# Side-chain swaps in a nanobody against an AsnC/Lrp ligand binding domain

The target was an AsnC/Lrp ligand binding domain-containing transcription regulator from a Candidatus Bathyarchaeota archaeon.

Target sequence: MASAFVVIKVENREVEKVYADLVALSEVTEAHVIDGIYEVFLLVSTETMSAIEELVQKQIEQIEGVISTLTLIILDPDSKSTSEEIPLATAI

Starting nanobody, numbered sequentially: DVQLVESGGGLVQPGGSLRLSCAASESPLSSYNMAWYRQGPGEQRELVAVIFRGGATDYADSVKGRFTISRDNAKNMVYLLMSNLRPEDTAVYYCNRGPKGPWGQGTQVTVSS

Modelled complex:
């Protein structure tokens, strides 16, 4: 699994339309309209890192009204999905 | 080419409640982010609520605290529970995977005293 934050700069008056297009993407697991240099903040999740790049380049950036994006790859030191799920098994 | 069928609309007094339903017959809705939209008289269609595949939800400011989107994956259904309804909530309500259709017939909600 690969995850990233993607922040999106949107043309004036297009934020609601762009937001609606973004939530249609099944890789988008959270989306927020924000106030700042960027107008929309996404959390995306895919199977691979290359899938994030493809999502951004071929889908997100192609949405009418998107000016630019910034992708922040989430580095998870415990990326084996074992946060608190691993039982004490330890003794091996 | 999934057909989505909305139901549960009706005439209700201000302050009342309704639960809208969205059904699909051929495709698991759990594979998609799902949303409710509405279109009032003479208005453009607007996004009202979204439920993401992972269970996170978001709402238009105009309905926050009054509407709740949910889904039941076993029944392949998405719901919109509307509480404390106001006349400005009067609209045809649609469910869809995104803003680009195809759109169903929708379900009319009318809030009038």
């Amino acid at each position: 699994m690969a995850s990233a934050f993607v922040v999106i700069k949107v043309e004036n008056r297009e934020v609601e339309k762009v937001y609606a297009d973004l939530v249609a993407l099944s890789e988008v697991t959270e989306a927020h309209v924000i106030d700042g240099i960027y107008e929309v903040f996404l959390l995306v999740s895919t199977e691979t890192m290359s899938a994030i790049e493809e999502l951004v380049q071929k889908q997100i950036e192609q949405i009418e009204g998107v000016i630019s994006t910034l992708t922040l790859i989430i580095l998870d030191p415990d990326s084996k999905s074992t946060s608190e799920e691993i039982p004490l098994a330890t003794a091996i | 080419d999934v057909q989505l069928v909305e139901s549960g609309g009706g005439l209700v007094q201000p302050g009342g409640s309704l639960r809208l339903s969205c059904a699909a017959s051929e495709s698991p809705l759990s594979s998609y982010n799902m949303a409710w939209y509405r279109q009032g008289p003479g208005e453009q269609r607007e996004l009202v609520a979204v439920i993401f595949r992972g269970g996170a939800t978001d709402y238009a400011d105009s309905v926050k605290g009054r509407f709740t989107i949910s889904r039941d994956n076993a029944k392949n259904m998405v719901y919109l529970l509307m509480s404390n309804l106001r006349p400005e909530d009067t609209a045809v309500y649609y469910c869809n995977r995104g803003p680009k259709g195809p759109w169903g017939q929708g379900t009319q909600v009318t809030v009038s005293s």

All structures and outcomes here were computed, and none was measured.

## N33I and F52Y

The nanobody's N33, in CDR1, hydrogen-bonded to the backbone of target V23, L25 and V28. Its F52, in CDR2, lay against target V23, V28, T29, E30 and A31. With N33I and F52Y, the candidate was predicted to perform far worse than the starting design. It found no reliable pose, and either swap could have been responsible.

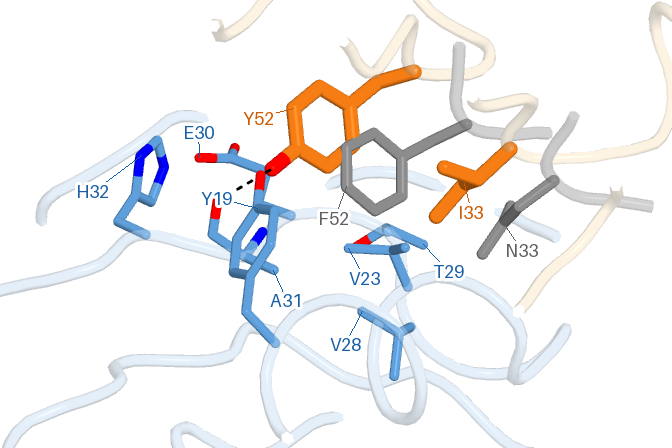
N33I and F52Y near target V23, V28 and T29 to H32, with old side chains gray, new ones orange and target residues blue. These views use one predicted model apiece and draw its polar contacts as dashes; the discussion ignores those that don't recur across predictions.

## N33Y and F52Y

This candidate put tyrosine in place of both the backbone-binding N33 and the broadly engaged F52. Against the running best, it likely lost heavily on binding. Its placement was uncertain. Tyrosine can hydrogen-bond, but probably reached too far to stand in for asparagine, though the pairing obscured its effect.

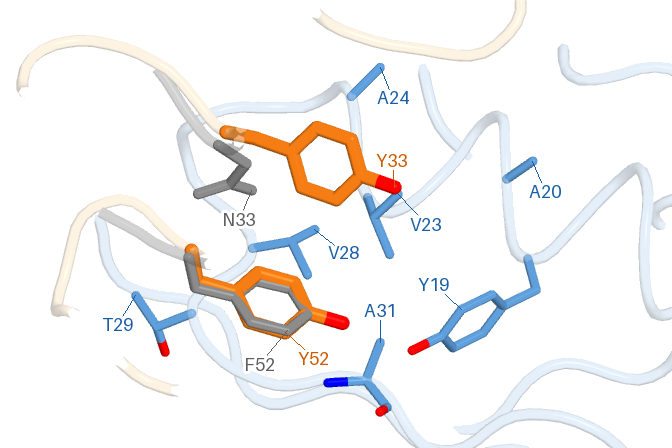
N33Y and F52Y laid onto the earlier pose, near target Y19, V23, A24 and V28.

## F52N

F52N alone replaced the ring that spanned target V23 and the stretch from V28 to A31. The swap conferred greatly diminished predicted binding. No dependable complex emerged, plausibly because a small polar amide could not cover the same surface.

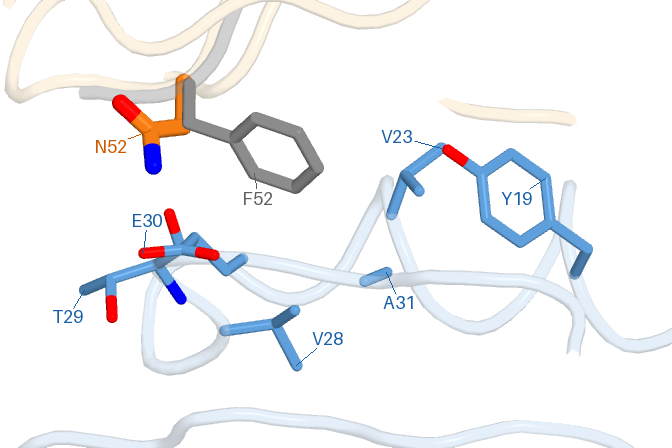
F52N laid onto the earlier pose, near target V23 and V28 to A31.

## F52Y

F52Y, now by itself, added only a hydroxyl to the ring lying beside target V23 and A31. This form was modelled as performing far worse than the running best. Its position on the target was unresolved, suggesting that the site lacked room or a partner for the hydroxyl. This swap alone could have accounted for both earlier double-swap losses.

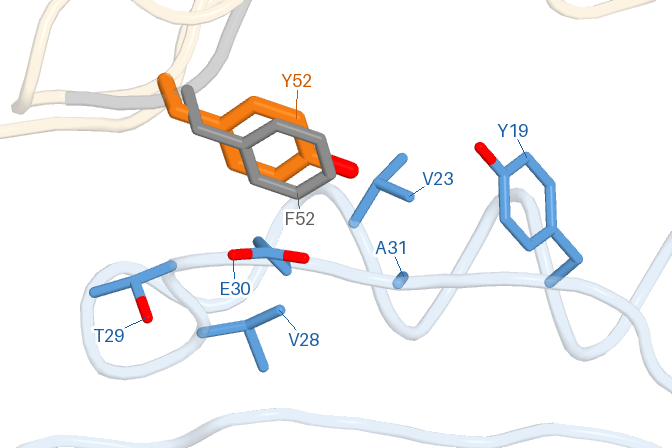
F52Y near target Y19, V23 and V28 to A31.

## N33M

N33M removed the amide that bonded to the target backbone where a helix gave way to a loop. The candidate likely lost on binding by a wide margin, and had no settled pose. Methionine is flexible but cannot reproduce an amide's hydrogen bonds, which probably anchored CDR1.

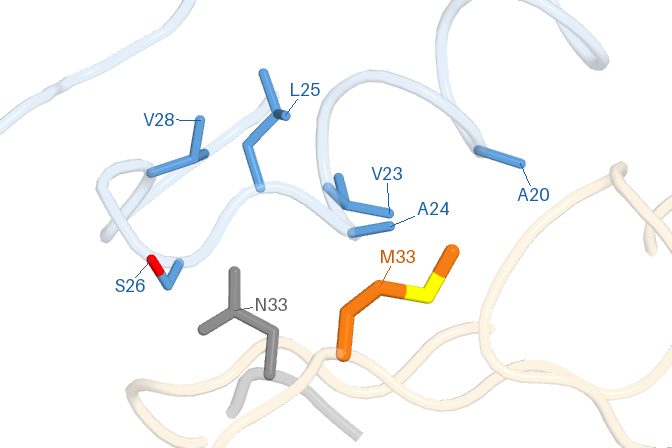
N33M near target V23 to S26 and V28.

## R53P

R53, in CDR2, rested against the target's loop residue S26 and hydrogen-bonded to its backbone. Judged against the running best, R53P conferred much weaker predicted binding. The model could not place it with confidence. Besides forfeiting the hydrogen bond, proline may have distorted the backbone immediately after F52.

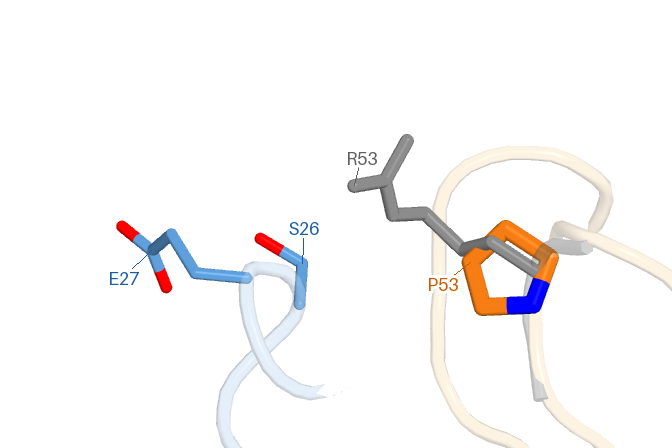
R53P laid onto the earlier pose, near target S26 and E27.

## R97W

R97, in CDR3, only grazed A24 on the target helix. The R97W form was expected to perform far worse than the running best. It yielded no trustworthy pose. So faint an original contact did not explain the loss, although the rigid indole may have crowded its neighbours.

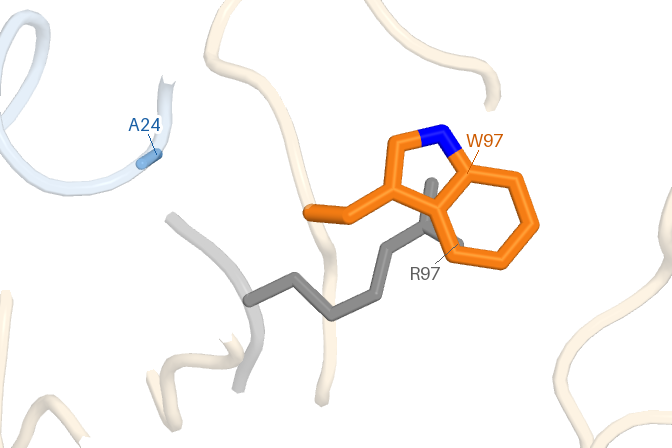
R97W beside target A24.

## R53I and D58N

Two CDR2 residues changed together: R53, which touched and hydrogen-bonded to target S26, and D58, which hydrogen-bonded to target Y19. Against the running best, R53I with D58N likely won on binding, and both were carried forward.

I53 still leaned on S26 without the hydrogen bond, so that bond was evidently dispensable in this pairing. N58 kept the bond to Y19 and added one to the backbone of target A31. An amide can donate hydrogen bonds where a carboxylate only accepts them, which may have suited this strand, but neither swap could be credited separately.

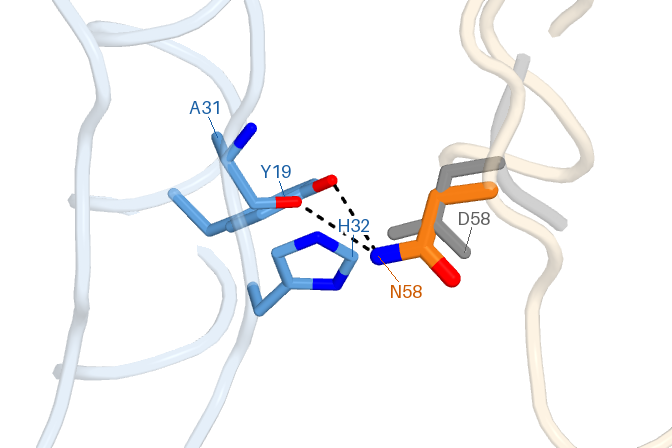
D58N near target Y19, A31 and H32.

## F52W and N58R

F52W enlarged the ring lying across target V23 and V28 to A31, while N58R replaced the amide linking Y19 and A31. The pair conferred sharply diminished predicted binding. No convincing arrangement was found. Both side chains may have been too large, though their effects were inseparable.

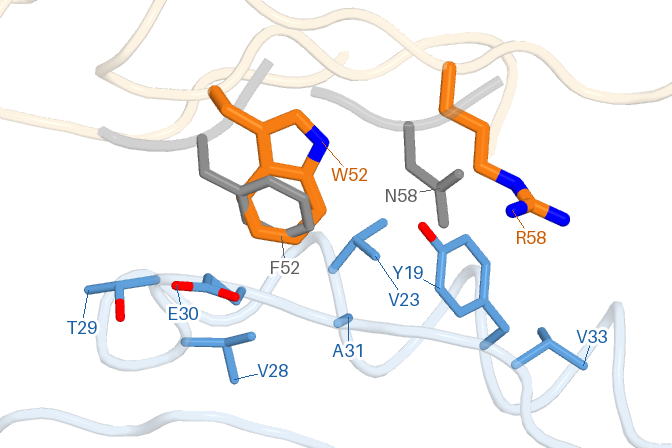
F52W and N58R near target Y19, V23, V28 to A31 and V33.

## G101A

G101, in CDR3, had no persistent contact with the target. The G101A form was predicted to perform better than the running best, and was kept. A101 made no lasting contact either, so the interface offered no explanation. Alanine is less flexible than glycine and may have steadied the loop.

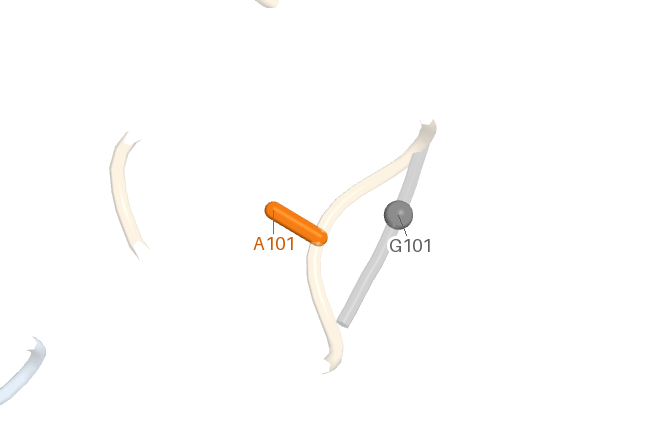
G101A, with no target residue close enough to be drawn.

## P99D

P99, in CDR3, sat against A20 and D21 on the target helix. P99D likely lost heavily on binding. D99 merely brushed target A24, and although nanobody K100 gained contact with A24, framework L47 lost the contact it had by then with target A20. Giving up proline's fit and rigidity probably shifted the interface, and a carboxylate near D21 may have added repulsion.

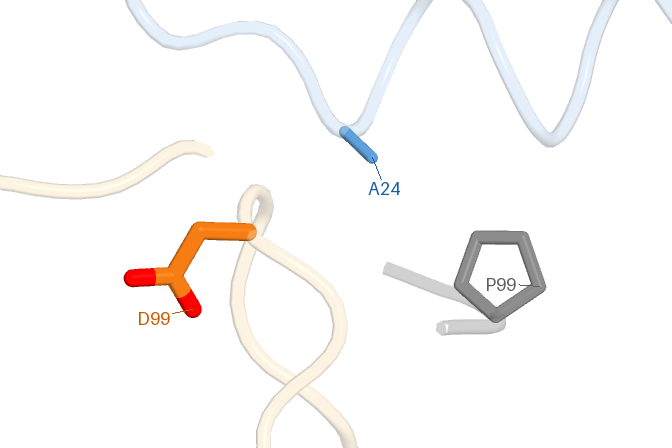
P99D near target A24, with the old binder laid onto the new pose.

## P99Y

P99Y put an aromatic side chain where proline met target A20 and D21. Judged against the running best, it conferred diminished predicted binding. Y99 retained only a faint touch on D21. The larger ring apparently could not nestle against the helix as proline had.

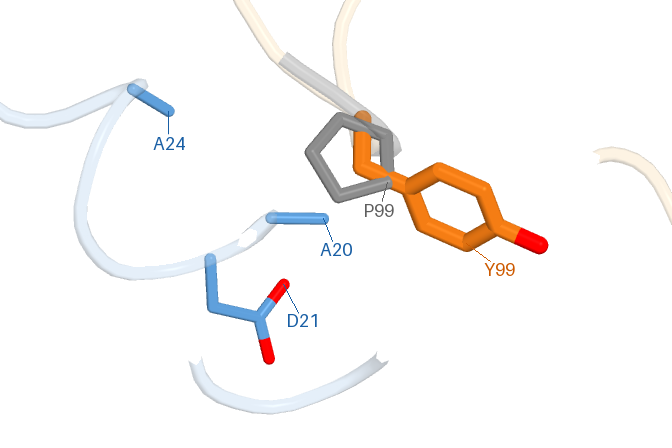
P99Y near target A20, D21 and A24.

## N33K and I53T

N33K replaced the amide bonded to the backbone of target V23, L25 and V28, and I53T altered the side chain resting on S26. This form was computed to perform far worse than the running best. Its binding mode was undefined. The loss resembled that of other swaps at N33, but a contribution from threonine could not be excluded.

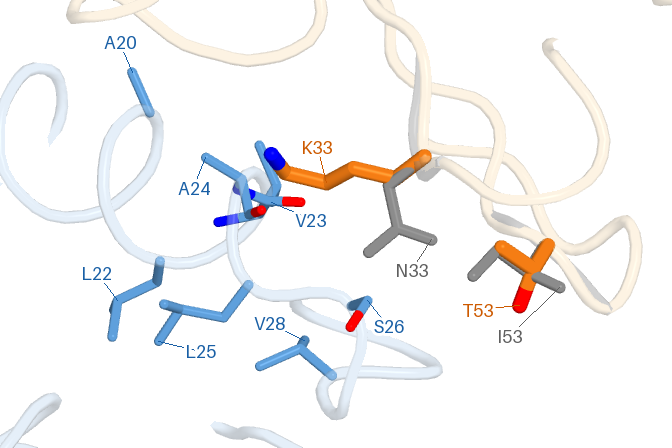
N33K and I53T laid onto the earlier pose, near target V23 to S26 and V28.

## G54P

G54, in CDR2, made no consistent contact with the target. Against the running best, G54P likely won on binding and was carried forward. P54 settled against T29 on the target strand. Its ring probably supplied useful contact surface while stiffening the loop that held F52 and I53.

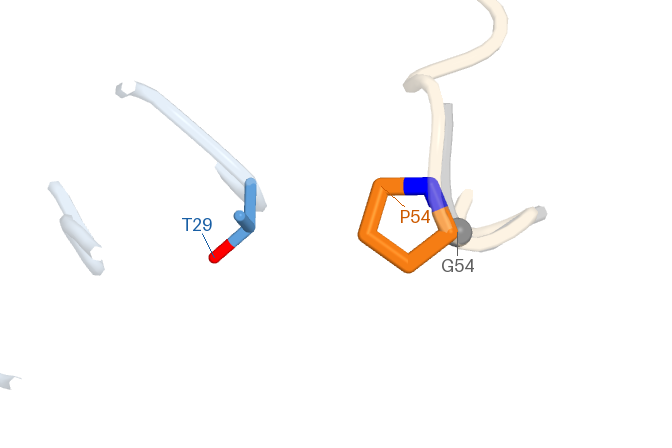
G54P beside target T29.

## I53Q

I53Q exchanged the branched hydrocarbon resting on target S26 for a longer polar side chain. It conferred weaker predicted binding than the running best. Q53 scarcely reached S26, suggesting that isoleucine fitted this loop more snugly than flexible glutamine did.

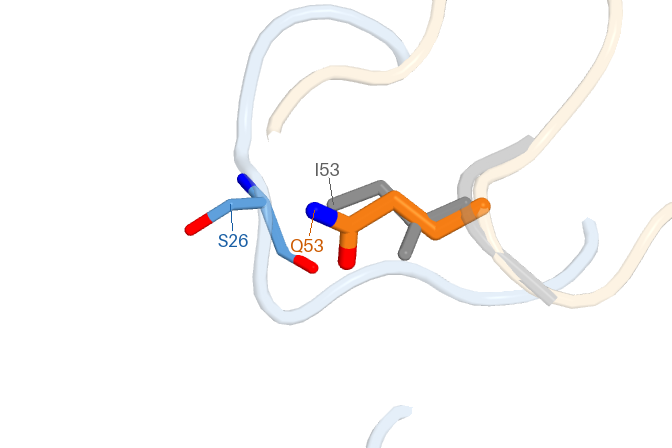
I53Q beside target S26.

## R97T

R97T shortened and neutralized the CDR3 residue that skimmed target A24. This form was predicted to perform on a par with the running best, so R97 stayed. T97 touched A24 just as lightly. Arginine's charge and length thus seemed unnecessary, consistent with bulk having been the trouble with tryptophan.

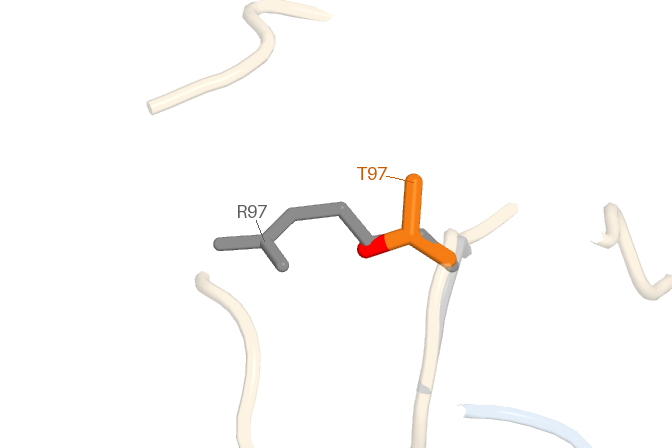
R97T, with no target residue close enough to be drawn.

## F52L

F52L kept a hydrophobic side chain where the ring covered target V23 and V28 to A31. The candidate likely lost on binding by a large margin. L52 reached only V23 and E30, and nanobody N58 lost its bond to the A31 backbone. Hydrophobicity alone seemed insufficient: the flat ring probably also held its neighbours in register.

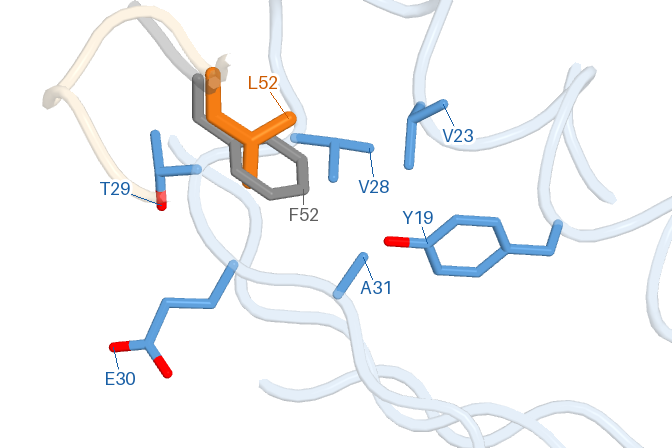
F52L near target Y19, V23 and V28 to A31.

## P99S

P99S replaced the proline lying against target A20 and D21 with a small polar residue. Judged against the running best, it conferred greatly diminished predicted binding. S99 hydrogen-bonded to D21 but gave up the close fit to the helix. Since acidic, aromatic and small polar replacements all lost, proline's shape and backbone restraint probably mattered most.

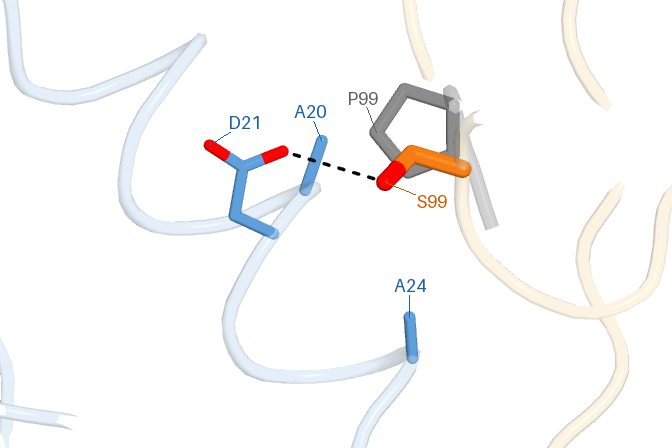
P99S near target A20, D21 and A24.

## The final design

The best design overall carried R53I, G54P, D58N and G101A. It had a confidently modelled interface and was predicted to bind far better than the start.

Final sequence: DVQLVESGGGLVQPGGSLRLSCAASESPLSSYNMAWYRQGPGEQRELVAVIFIPGATNYADSVKGRFTISRDNAKNMVYLLMSNLRPEDTAVYYCNRGPKAPWGQGTQVTVSS

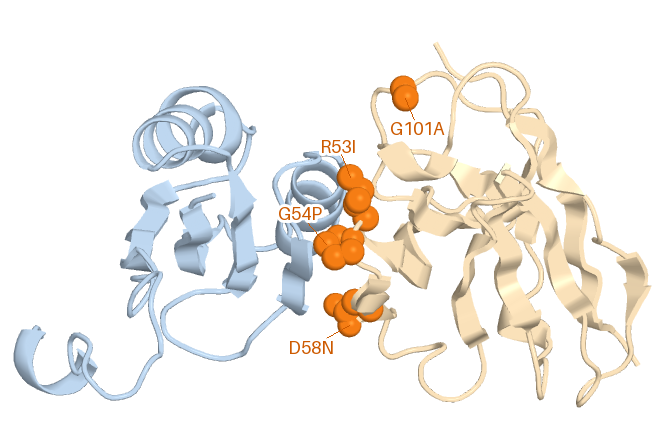
The whole final complex, with the target pale blue, the nanobody pale orange and side chains that differ from the start as orange spheres.

## What the target wants from a binder

The predictions favored an interface built on three nanobody residues: asparagine at 33 to bond to the target backbone at V23, L25 and V28, phenylalanine at 52 to span helix and strand, and proline at 99 to fit against A20 and D21. Every candidate that altered one of them fared worse, even with a swap as modest as F52Y.

Around this core, they favored isoleucine at 53 against target S26, proline at 54 against T29, and alanine at 101, away from the target. Asparagine at 58, introduced together with I53, bonded to both Y19 and the A31 backbone. Nanobody L47 and V50 supplied nonpolar contact with the target helix but were never varied. Neither was E46, which lay near the like charge of target E16.

The predictions argued against a smaller or hydroxylated side chain at 52, loss of the amide at 33, proline or glutamine at 53, tryptophan at 97, and trading the fit of P99 for a hydrogen bond.